# Designing a minibinder for a Vibrionaceae chorismate mutase

The target is chorismate mutase from Vibrionaceae.

Target sequence: MNDAVVVRELKPYRDKLDEINEQIVALLASRMDICRTIANVKSRENIPMMQKDRVEFTLNKMKSLSVDYQLNPSYIGDIFERIIHETCEEELVIIKALSEEKEK

Starting binder sequence: NKPLSPEQEEILREAVRAIEELGRKLRSGGSSKEINRLVDETSRLHRLAFASGNSNLVTQIMAEMAQQ

Folding the sequences together gives this model.
């Protein structure tokens, strides 16, 4: 298969993948913004805890959904574990920032 | 659910202690220096857990953080 043929026949699919990748990043950003809002509400209202099984609920729900879309549940589980890991780290950043604000 | 190695169990114990102390300091109005130290320790242990690749360890730490 020569390189010119590969470029012409694959380009429309690669362009679609680029569009999908951009949409994924935008959705992750939107999800993180909601998580930041939740973290600030928890701090402002002194809400003691979310439901204790919320992390496991989310992971199990997304793995179950992966089956409906014919995706590997382990693959989706790994992705959402990383997504939730990043939101936990952002919550710690918010706690630190709010603590410093209170000491002004 | 993979069982935790002794090293991973120690990571979990240290993380739970740090997270519980952080929660107490936030509720009692601890100094920002105390809170920052506990945040940094919690983040260090959470990152160690994630690097281990054991989902059971990571999930337990994240659940503990969500409870505080």
């Amino acid at each position: 298969m020569n390189d010119a043929v590969v470029v012409r026949e694959l380009k429309p699919y690669r362009d679609k993948l680029d569009e999908i990748n951009e949409q994924i990043v935008a959705l992750l950003a939107s999800r993180m913004d909601i998580c930041r809002t939740i973290a600030n509400v928890k701090s402002r209202e002194n809400i003691p805890m979310m439901q204790k099984d919320r992390v496991e609920f989310t992971l199990n729900k997304m793995k179950s959904l992966s089956v409906d879309y014919q995706l590997n549940p382990s693959y989706i589980g790994d992705i959402f574990e990383r997504i939730i890991h990043e939101t936990c780290e952002e919550e710690l950043v918010i706690i630190k920032a709010l603590s410093e604000e209170k000491e002004k | 659910n993979k069982p935790l190695s002794p090293e991973q169990e120690e990571i979990l114990r240290e993380a739970v202690r740090a997270i519980e102390e952080l929660g107490r300091k936030l509720r009692s109005g601890g100094s920002s220096k105390e809170i920052n130290r506990l945040v940094d320790e919690t983040s260090r242990l959470h990152r160690l857990a994630f690097a281990s690749g054991n989902s059971n360890l990571v999930t337990q730490i994240m659940a503990e953080m969500a409870q505080q």

Every structure and binding effect described here is computed, and none is measured.

## Round 1: H46L

Q: The starting binder is the first template and has no reliable pose, so the contacts of its H46, in helix 2, are unknown. What does leucine do there?

A: The change is predicted to boost binding, and this design becomes the template. L46 rests against target H85, suggesting that a nonpolar side chain suits the face of that ring.

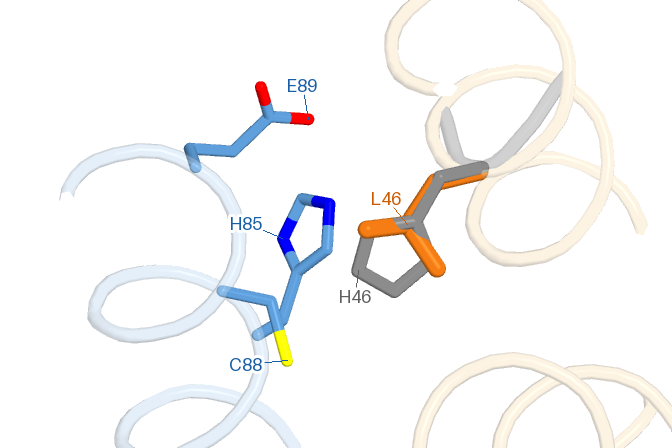
H46L is shown near target H85, C88 and E89, with the old side chain gray, the new one orange and the target's residues blue. Dashes in these pictures mark polar contacts in a single prediction; only those that persist from model to model count as bonds in the text.

## Round 2: V39A

Q: Binder V39, in helix 2, lies against target L92, I95 and K96. What happens when it shrinks to alanine?

A: The alanine version is superior by the score and is carried forward. A39 still meets target L92 and K96 but no longer reaches I95. A lone methyl group may let the helices sit together more comfortably.

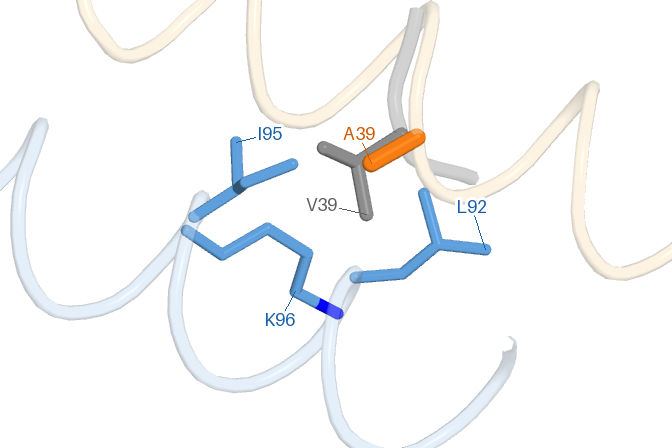
V39A is shown beside target L92, I95 and K96.

## Round 3: S43G

Q: Binder S43, in helix 2, forms a hydrogen bond with target E89. How does glycine compare?

A: Predicted binding is about the same, and the template keeps serine. G43 has no hydroxyl and only grazes target E89 and L92, so the hydrogen bond seems to add little.

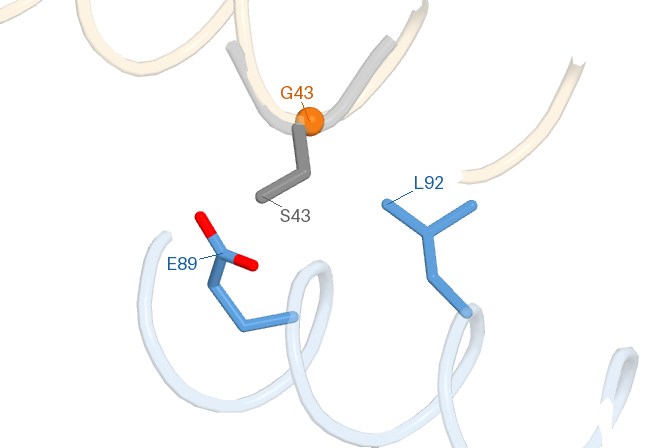
S43G is shown with target E89 and L92.

## Round 4: M62N

Q: Binder M62, in helix 3, nestles among target V55, I84, H85 and C88. What is the effect of asparagine?

A: It is predicted to diminish binding, so methionine stays. N62 retains target V55, I84 and C88, but both it and binder L46 lose touch with target H85. A short, polar amide is probably a poor match for this largely nonpolar patch.

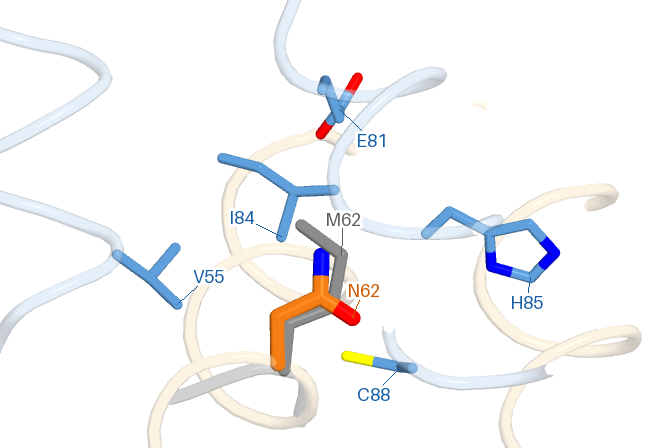
M62N is shown among target V55, E81, I84, H85 and C88.

## Round 5: A66G

Q: Binder A66, in the loop after helix 3, brushes target K42, M49 and V55. What follows from replacing it with glycine?

A: Removing the methyl group is predicted to boost binding, and G66 joins the template. It lightly touches target K52 and D53. These faint contacts do not explain the gain, though glycine may let the tail bend in ways alanine resists.

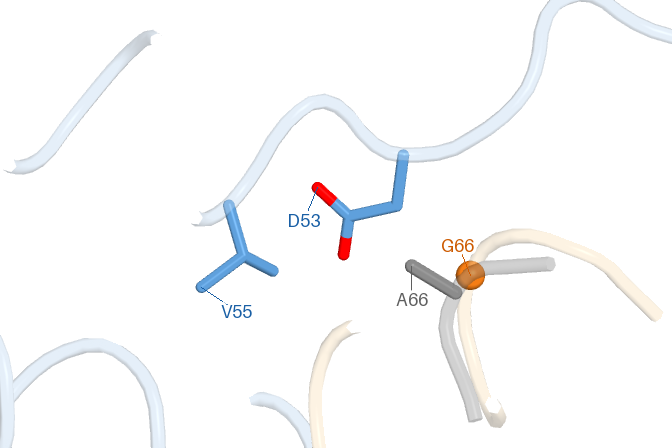
A66G is shown near target D53 and V55.

## Round 6: M62Y

Q: Binder M62 still sits against target V55, I84, H85 and C88. How does tyrosine fare in its place?

A: By the score it is inferior, and the template is unchanged. Y62 keeps those partners and adds a hydrogen bond to the backbone of target E81. However, binder L46 parts from target H85, and binder V58 from target E81. The rigid ring may disturb its neighbors' packing.

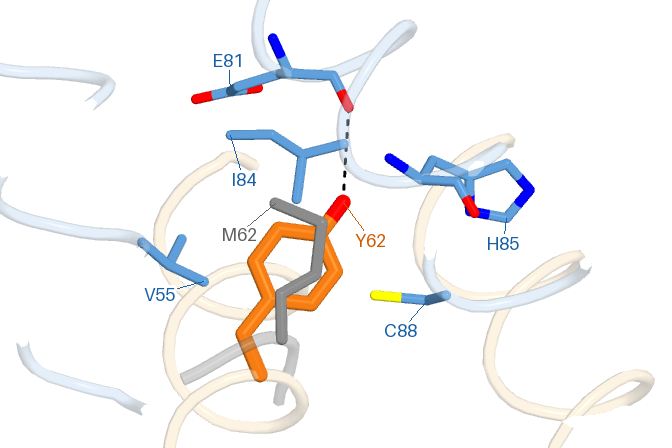
M62Y is shown with target V55, E81, I84, H85 and C88.

## Round 7: L46I

Q: Binder L46 leans on target H85. What happens with its isomer, isoleucine?

A: This change is predicted to diminish binding sharply, and leucine remains. I46 also touches target H85, and binder A63 picks up target K52, so the contacts do not account for the drop. Isoleucine branches closer to the backbone, which may fit less well here.

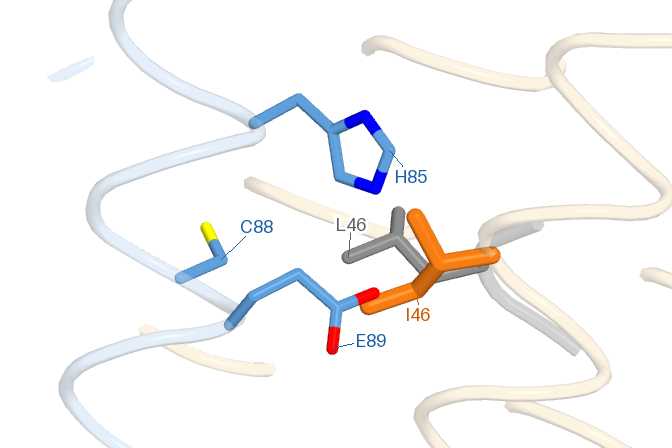
L46I is shown beside target H85, C88 and E89.

## Round 8: A39L

Q: Binder A39 contacts target L92 and K96. What does the larger leucine do?

A: The design is far inferior by the score, so the template keeps alanine. No dependable pose emerges, leaving the contacts of L39 unknown. Since alanine also outscores valine, limited room is a plausible cause.

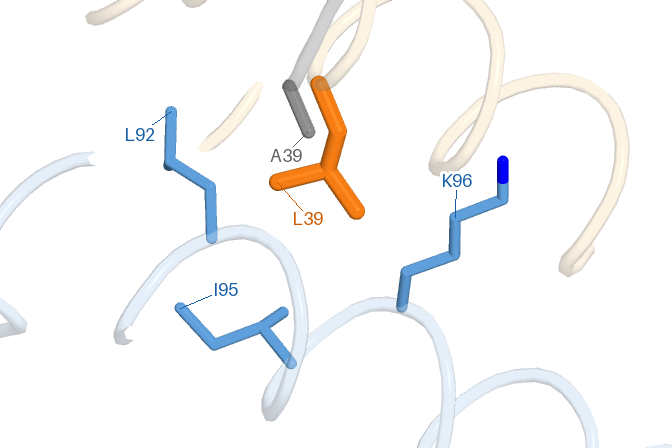
A39L is shown near target L92, I95 and K96.

## Round 9: F50Q and Q67A

Q: Binder F50, in helix 2, lies against target E81, R82 and H85, while binder Q67, in the tail, has no lasting target contact. What comes of making them glutamine and alanine, respectively?

A: Together the changes are predicted to boost binding, and both enter the template. Q50 touches target H85 and hydrogen-bonds to it. A67 skims target K42, R54, V55, I84, C88 and E91.

Elsewhere, binder L22 meets target M49, binder L26 meets target P48, and the backbone of binder G66 hydrogen-bonds to target K42. An amide may suit the polar surroundings of target H85, and alanine may let the tail settle, but neither change can be credited alone.

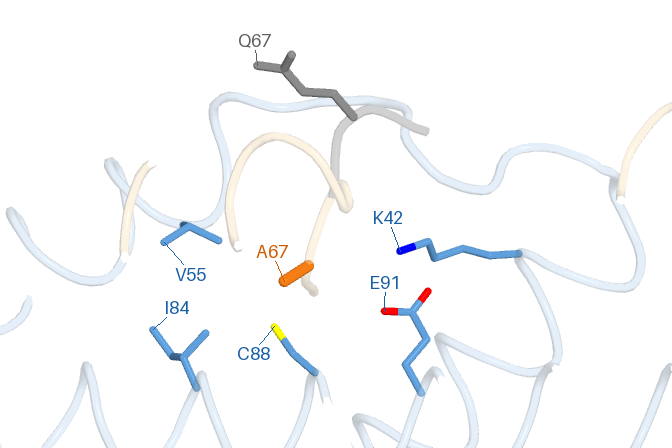
Q67A is shown with target K42, V55, I84, C88 and E91, with the old binder laid onto the new pose.

## Round 10: M62Y

Q: In the current template, binder M62 touches target E81 as well as V55, I84, H85 and C88. What does tyrosine do in this setting?

A: A large loss of binding is predicted, and M62 stays. Y62 keeps these partners and again hydrogen-bonds to the backbone of target E81. Binder T59, A63 and A67 gain contacts with target E81, K52 and C88, respectively.

Against that, binder L26 leaves target P48, and target H85 loses both its packing with binder L46 and its hydrogen bond with binder Q50. Disruption around that histidine may outweigh the additions.

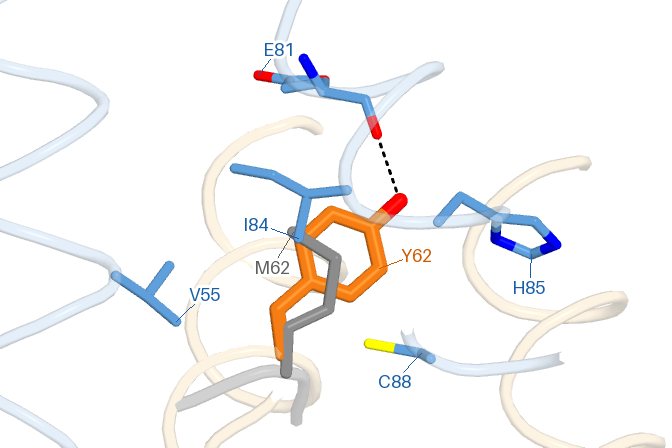
M62Y is shown among target V55, E81, I84, H85 and C88.

## Round 11: R27Y and Q50T

Q: Binder R27, in helix 1, grazes target N46 and P48, and binder Q50 touches and hydrogen-bonds to target H85. How do tyrosine at 27 and threonine at 50 perform together?

A: The pair is inferior by the score, and neither is kept. Y27 only brushes target N46, while T50 preserves both interactions with target H85. Binder T59 gains target L59, but binder L26 loses target P48. That loss may matter, though the cost cannot be assigned to either change.

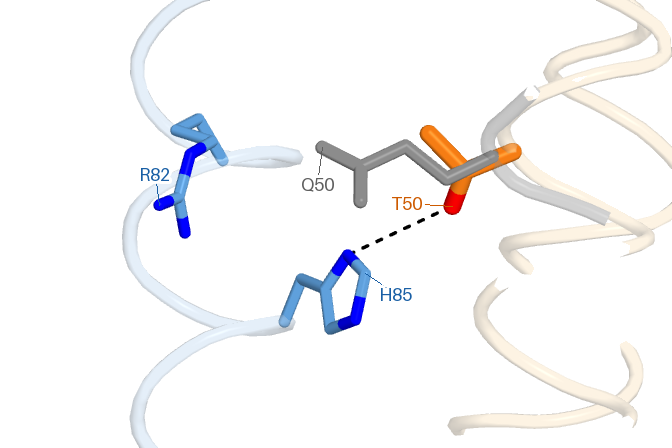
Q50T is shown beside target R82 and H85.

## Round 12: A39L

Q: Binder A39 still rests on target L92 and K96. How does leucine fare now that the template carries Q50 and A67?

A: It is predicted to diminish binding greatly, and alanine is retained. L39 reaches target L92, I95 and K96, and binder R27 gains packing and hydrogen bonds at target N46 and P48. Yet binder S32 loses its contacts with target S99, E100 and E103, including a hydrogen bond to the last. The extra bulk may lever the start of helix 2 off the target.

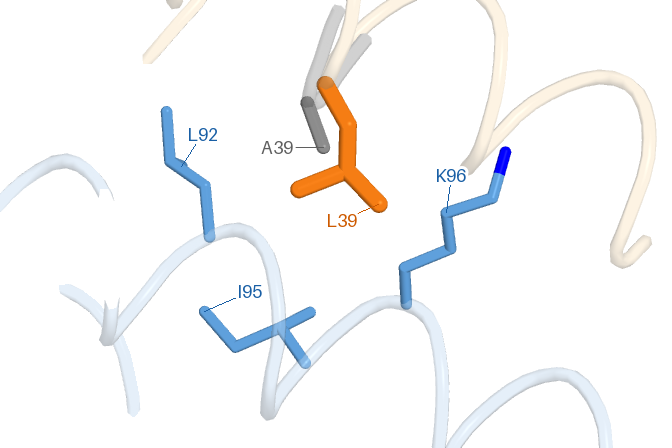
A39L is shown against target L92, I95 and K96.

## Round 13: R27M

Q: Binder R27 makes only glancing contact with target N46 and P48. What is the effect of methionine?

A: The score is essentially level, and the template keeps arginine. M27 just brushes target N46. The positive charge appears to contribute little at this edge of the interface.

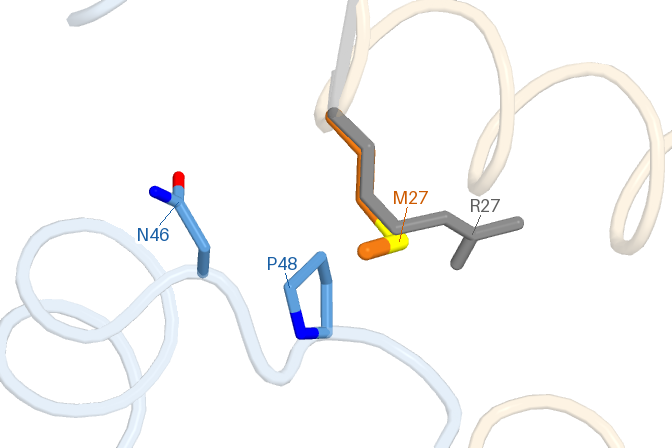
R27M is shown near target N46 and P48.

## Round 14: S31P and M62Y

Q: Binder S31, in the loop before helix 2, skims target E103, and binder M62 lies among target V55, E81, I84, H85 and C88. What happens with proline at 31 and tyrosine at 62?

A: This combination is far inferior by the score and is set aside. Both new residues keep the old partners, and Y62 adds its hydrogen bond to the backbone of target E81. Binder L22 trades target M49 for I95, and binder T59 gains target L59. Binder L26 and L46 lose target P48 and H85, respectively.

M62Y alone causes a large predicted loss on this template, so it could explain the result. The proline's own effect is unclear.

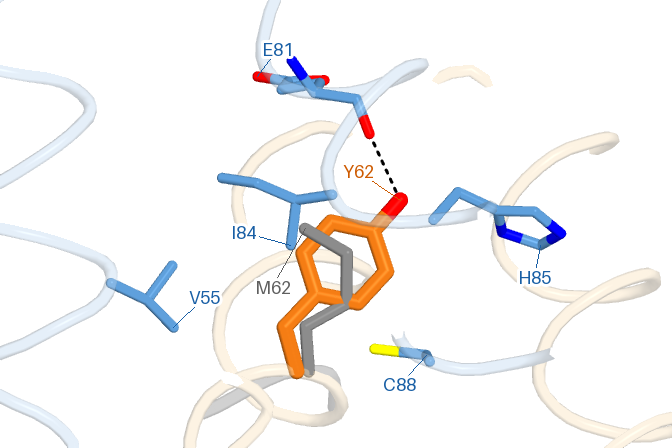
M62Y is shown surrounded by target V55, E81, I84, H85 and C88.

## Round 15: I19V

Q: Binder I19, in helix 1, sits against target M49. How does the smaller valine compare?

A: The change leaves predicted binding much as it was, so I19 stays. V19 also reaches target M49, which suggests that either nonpolar side chain is long enough.

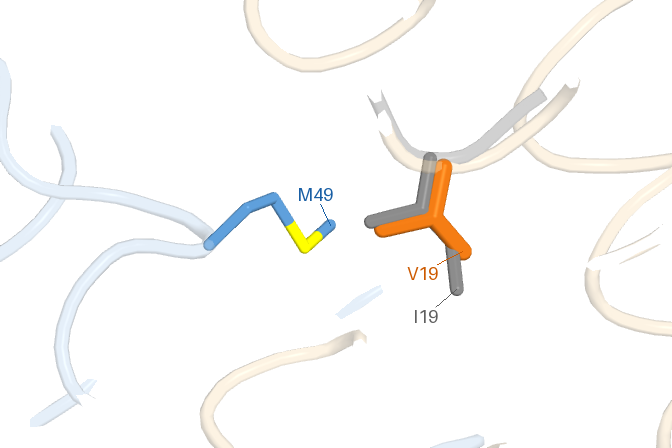
I19V is shown next to target M49.

## Round 16: D40I and A67V

Q: Binder D40, in helix 2, forms a salt bridge with target K96, and binder A67 lightly touches target K42, R54, V55, I84, C88 and E91. What do isoleucine at 40 and valine at 67 do?

A: Jointly they are predicted to diminish binding severely, and the template takes neither. I40 has no persistent target contact. V67 presses on target T87 and C88, while binder Q68 loses target I84. The missing salt bridge, a displaced tail or both could be responsible.

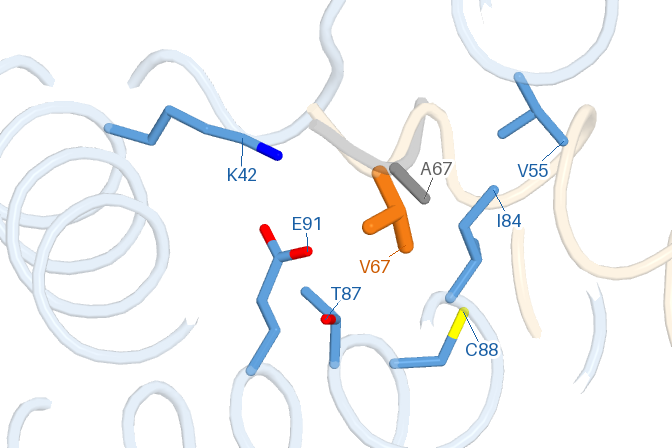
A67V is shown among target K42, V55, I84, T87, C88 and E91.

## Round 17: G23A and A63L

Q: Binder G23, in helix 1, grazes target M49, and binder A63, in helix 3, grazes target K52 and V55. What follows from enlarging them to alanine and leucine, respectively?

A: By the score the result is far inferior, and both changes are dropped. A23 makes no stable target contact, while L63 lies against target V55 and E56. Binder L26 and Q68 lose target P48 and I84, respectively, and the hydrogen bond from binder S55 to target E81 disappears. Added bulk may shift the binder, but the two effects cannot be separated.

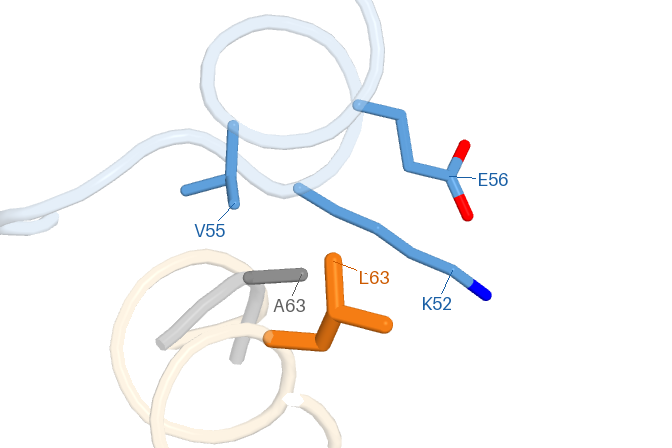
A63L is shown beside target K52, V55 and E56.

## The resulting design

The best design is the template from round 9, carrying V39A, H46L, F50Q, A66G and Q67A. It is far superior to the start by the score, and its interface is predicted with confidence.

Final binder sequence: NKPLSPEQEEILREAVRAIEELGRKLRSGGSSKEINRLADETSRLLRLAQASGNSNLVTQIMAEMGAQ

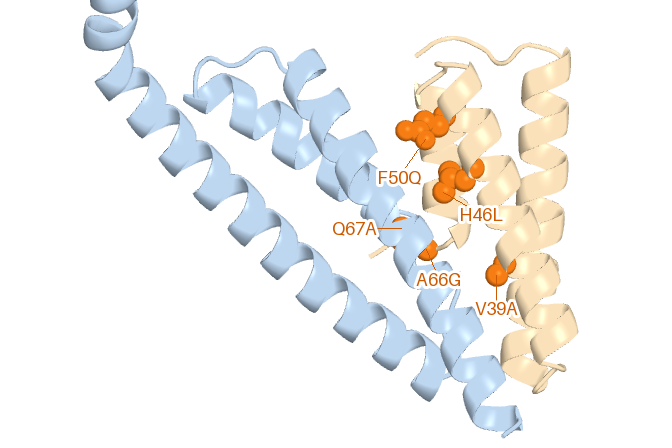
The whole final complex is shown with the target pale blue, the binder pale orange and the side chains that differ from the start as orange spheres.

## What this target wants from a binder

At the center of the interface, the predictions favor flexible, nonpolar methionine at binder position 62, against target V55, E81, I84, H85 and C88. They also favor leucine at binder 46, on target H85. Binder Q50 hydrogen-bonds to the same histidine, though its benefit is seen only together with A67.

Small residues are preferred at binder 39, where alanine faces target L92 and K96, and in the tail, where G66 offers a backbone hydrogen bond to target K42 and A67 follows it.

Other modelled contacts are not shown to be essential. Binder I19, L22 and L26 cover target M49 and P48 with nonpolar side chains, and binder S32 hydrogen-bonds to target E103. Binder D40, R47 and E64 form salt bridges with target K96, E89 and K52, respectively. Binder positions 19, 27 and 43 tolerate valine, methionine and glycine, respectively.

The predictions argue against leucine at binder 39, isoleucine at 46, and asparagine or tyrosine at 62. They also disfavor R27Y with Q50T, D40I with A67V, and G23A with A63L, but only as pairs. Throughout, they tend to favor side chains that fit without disturbing their neighbors over those that add a contact at the expense of others.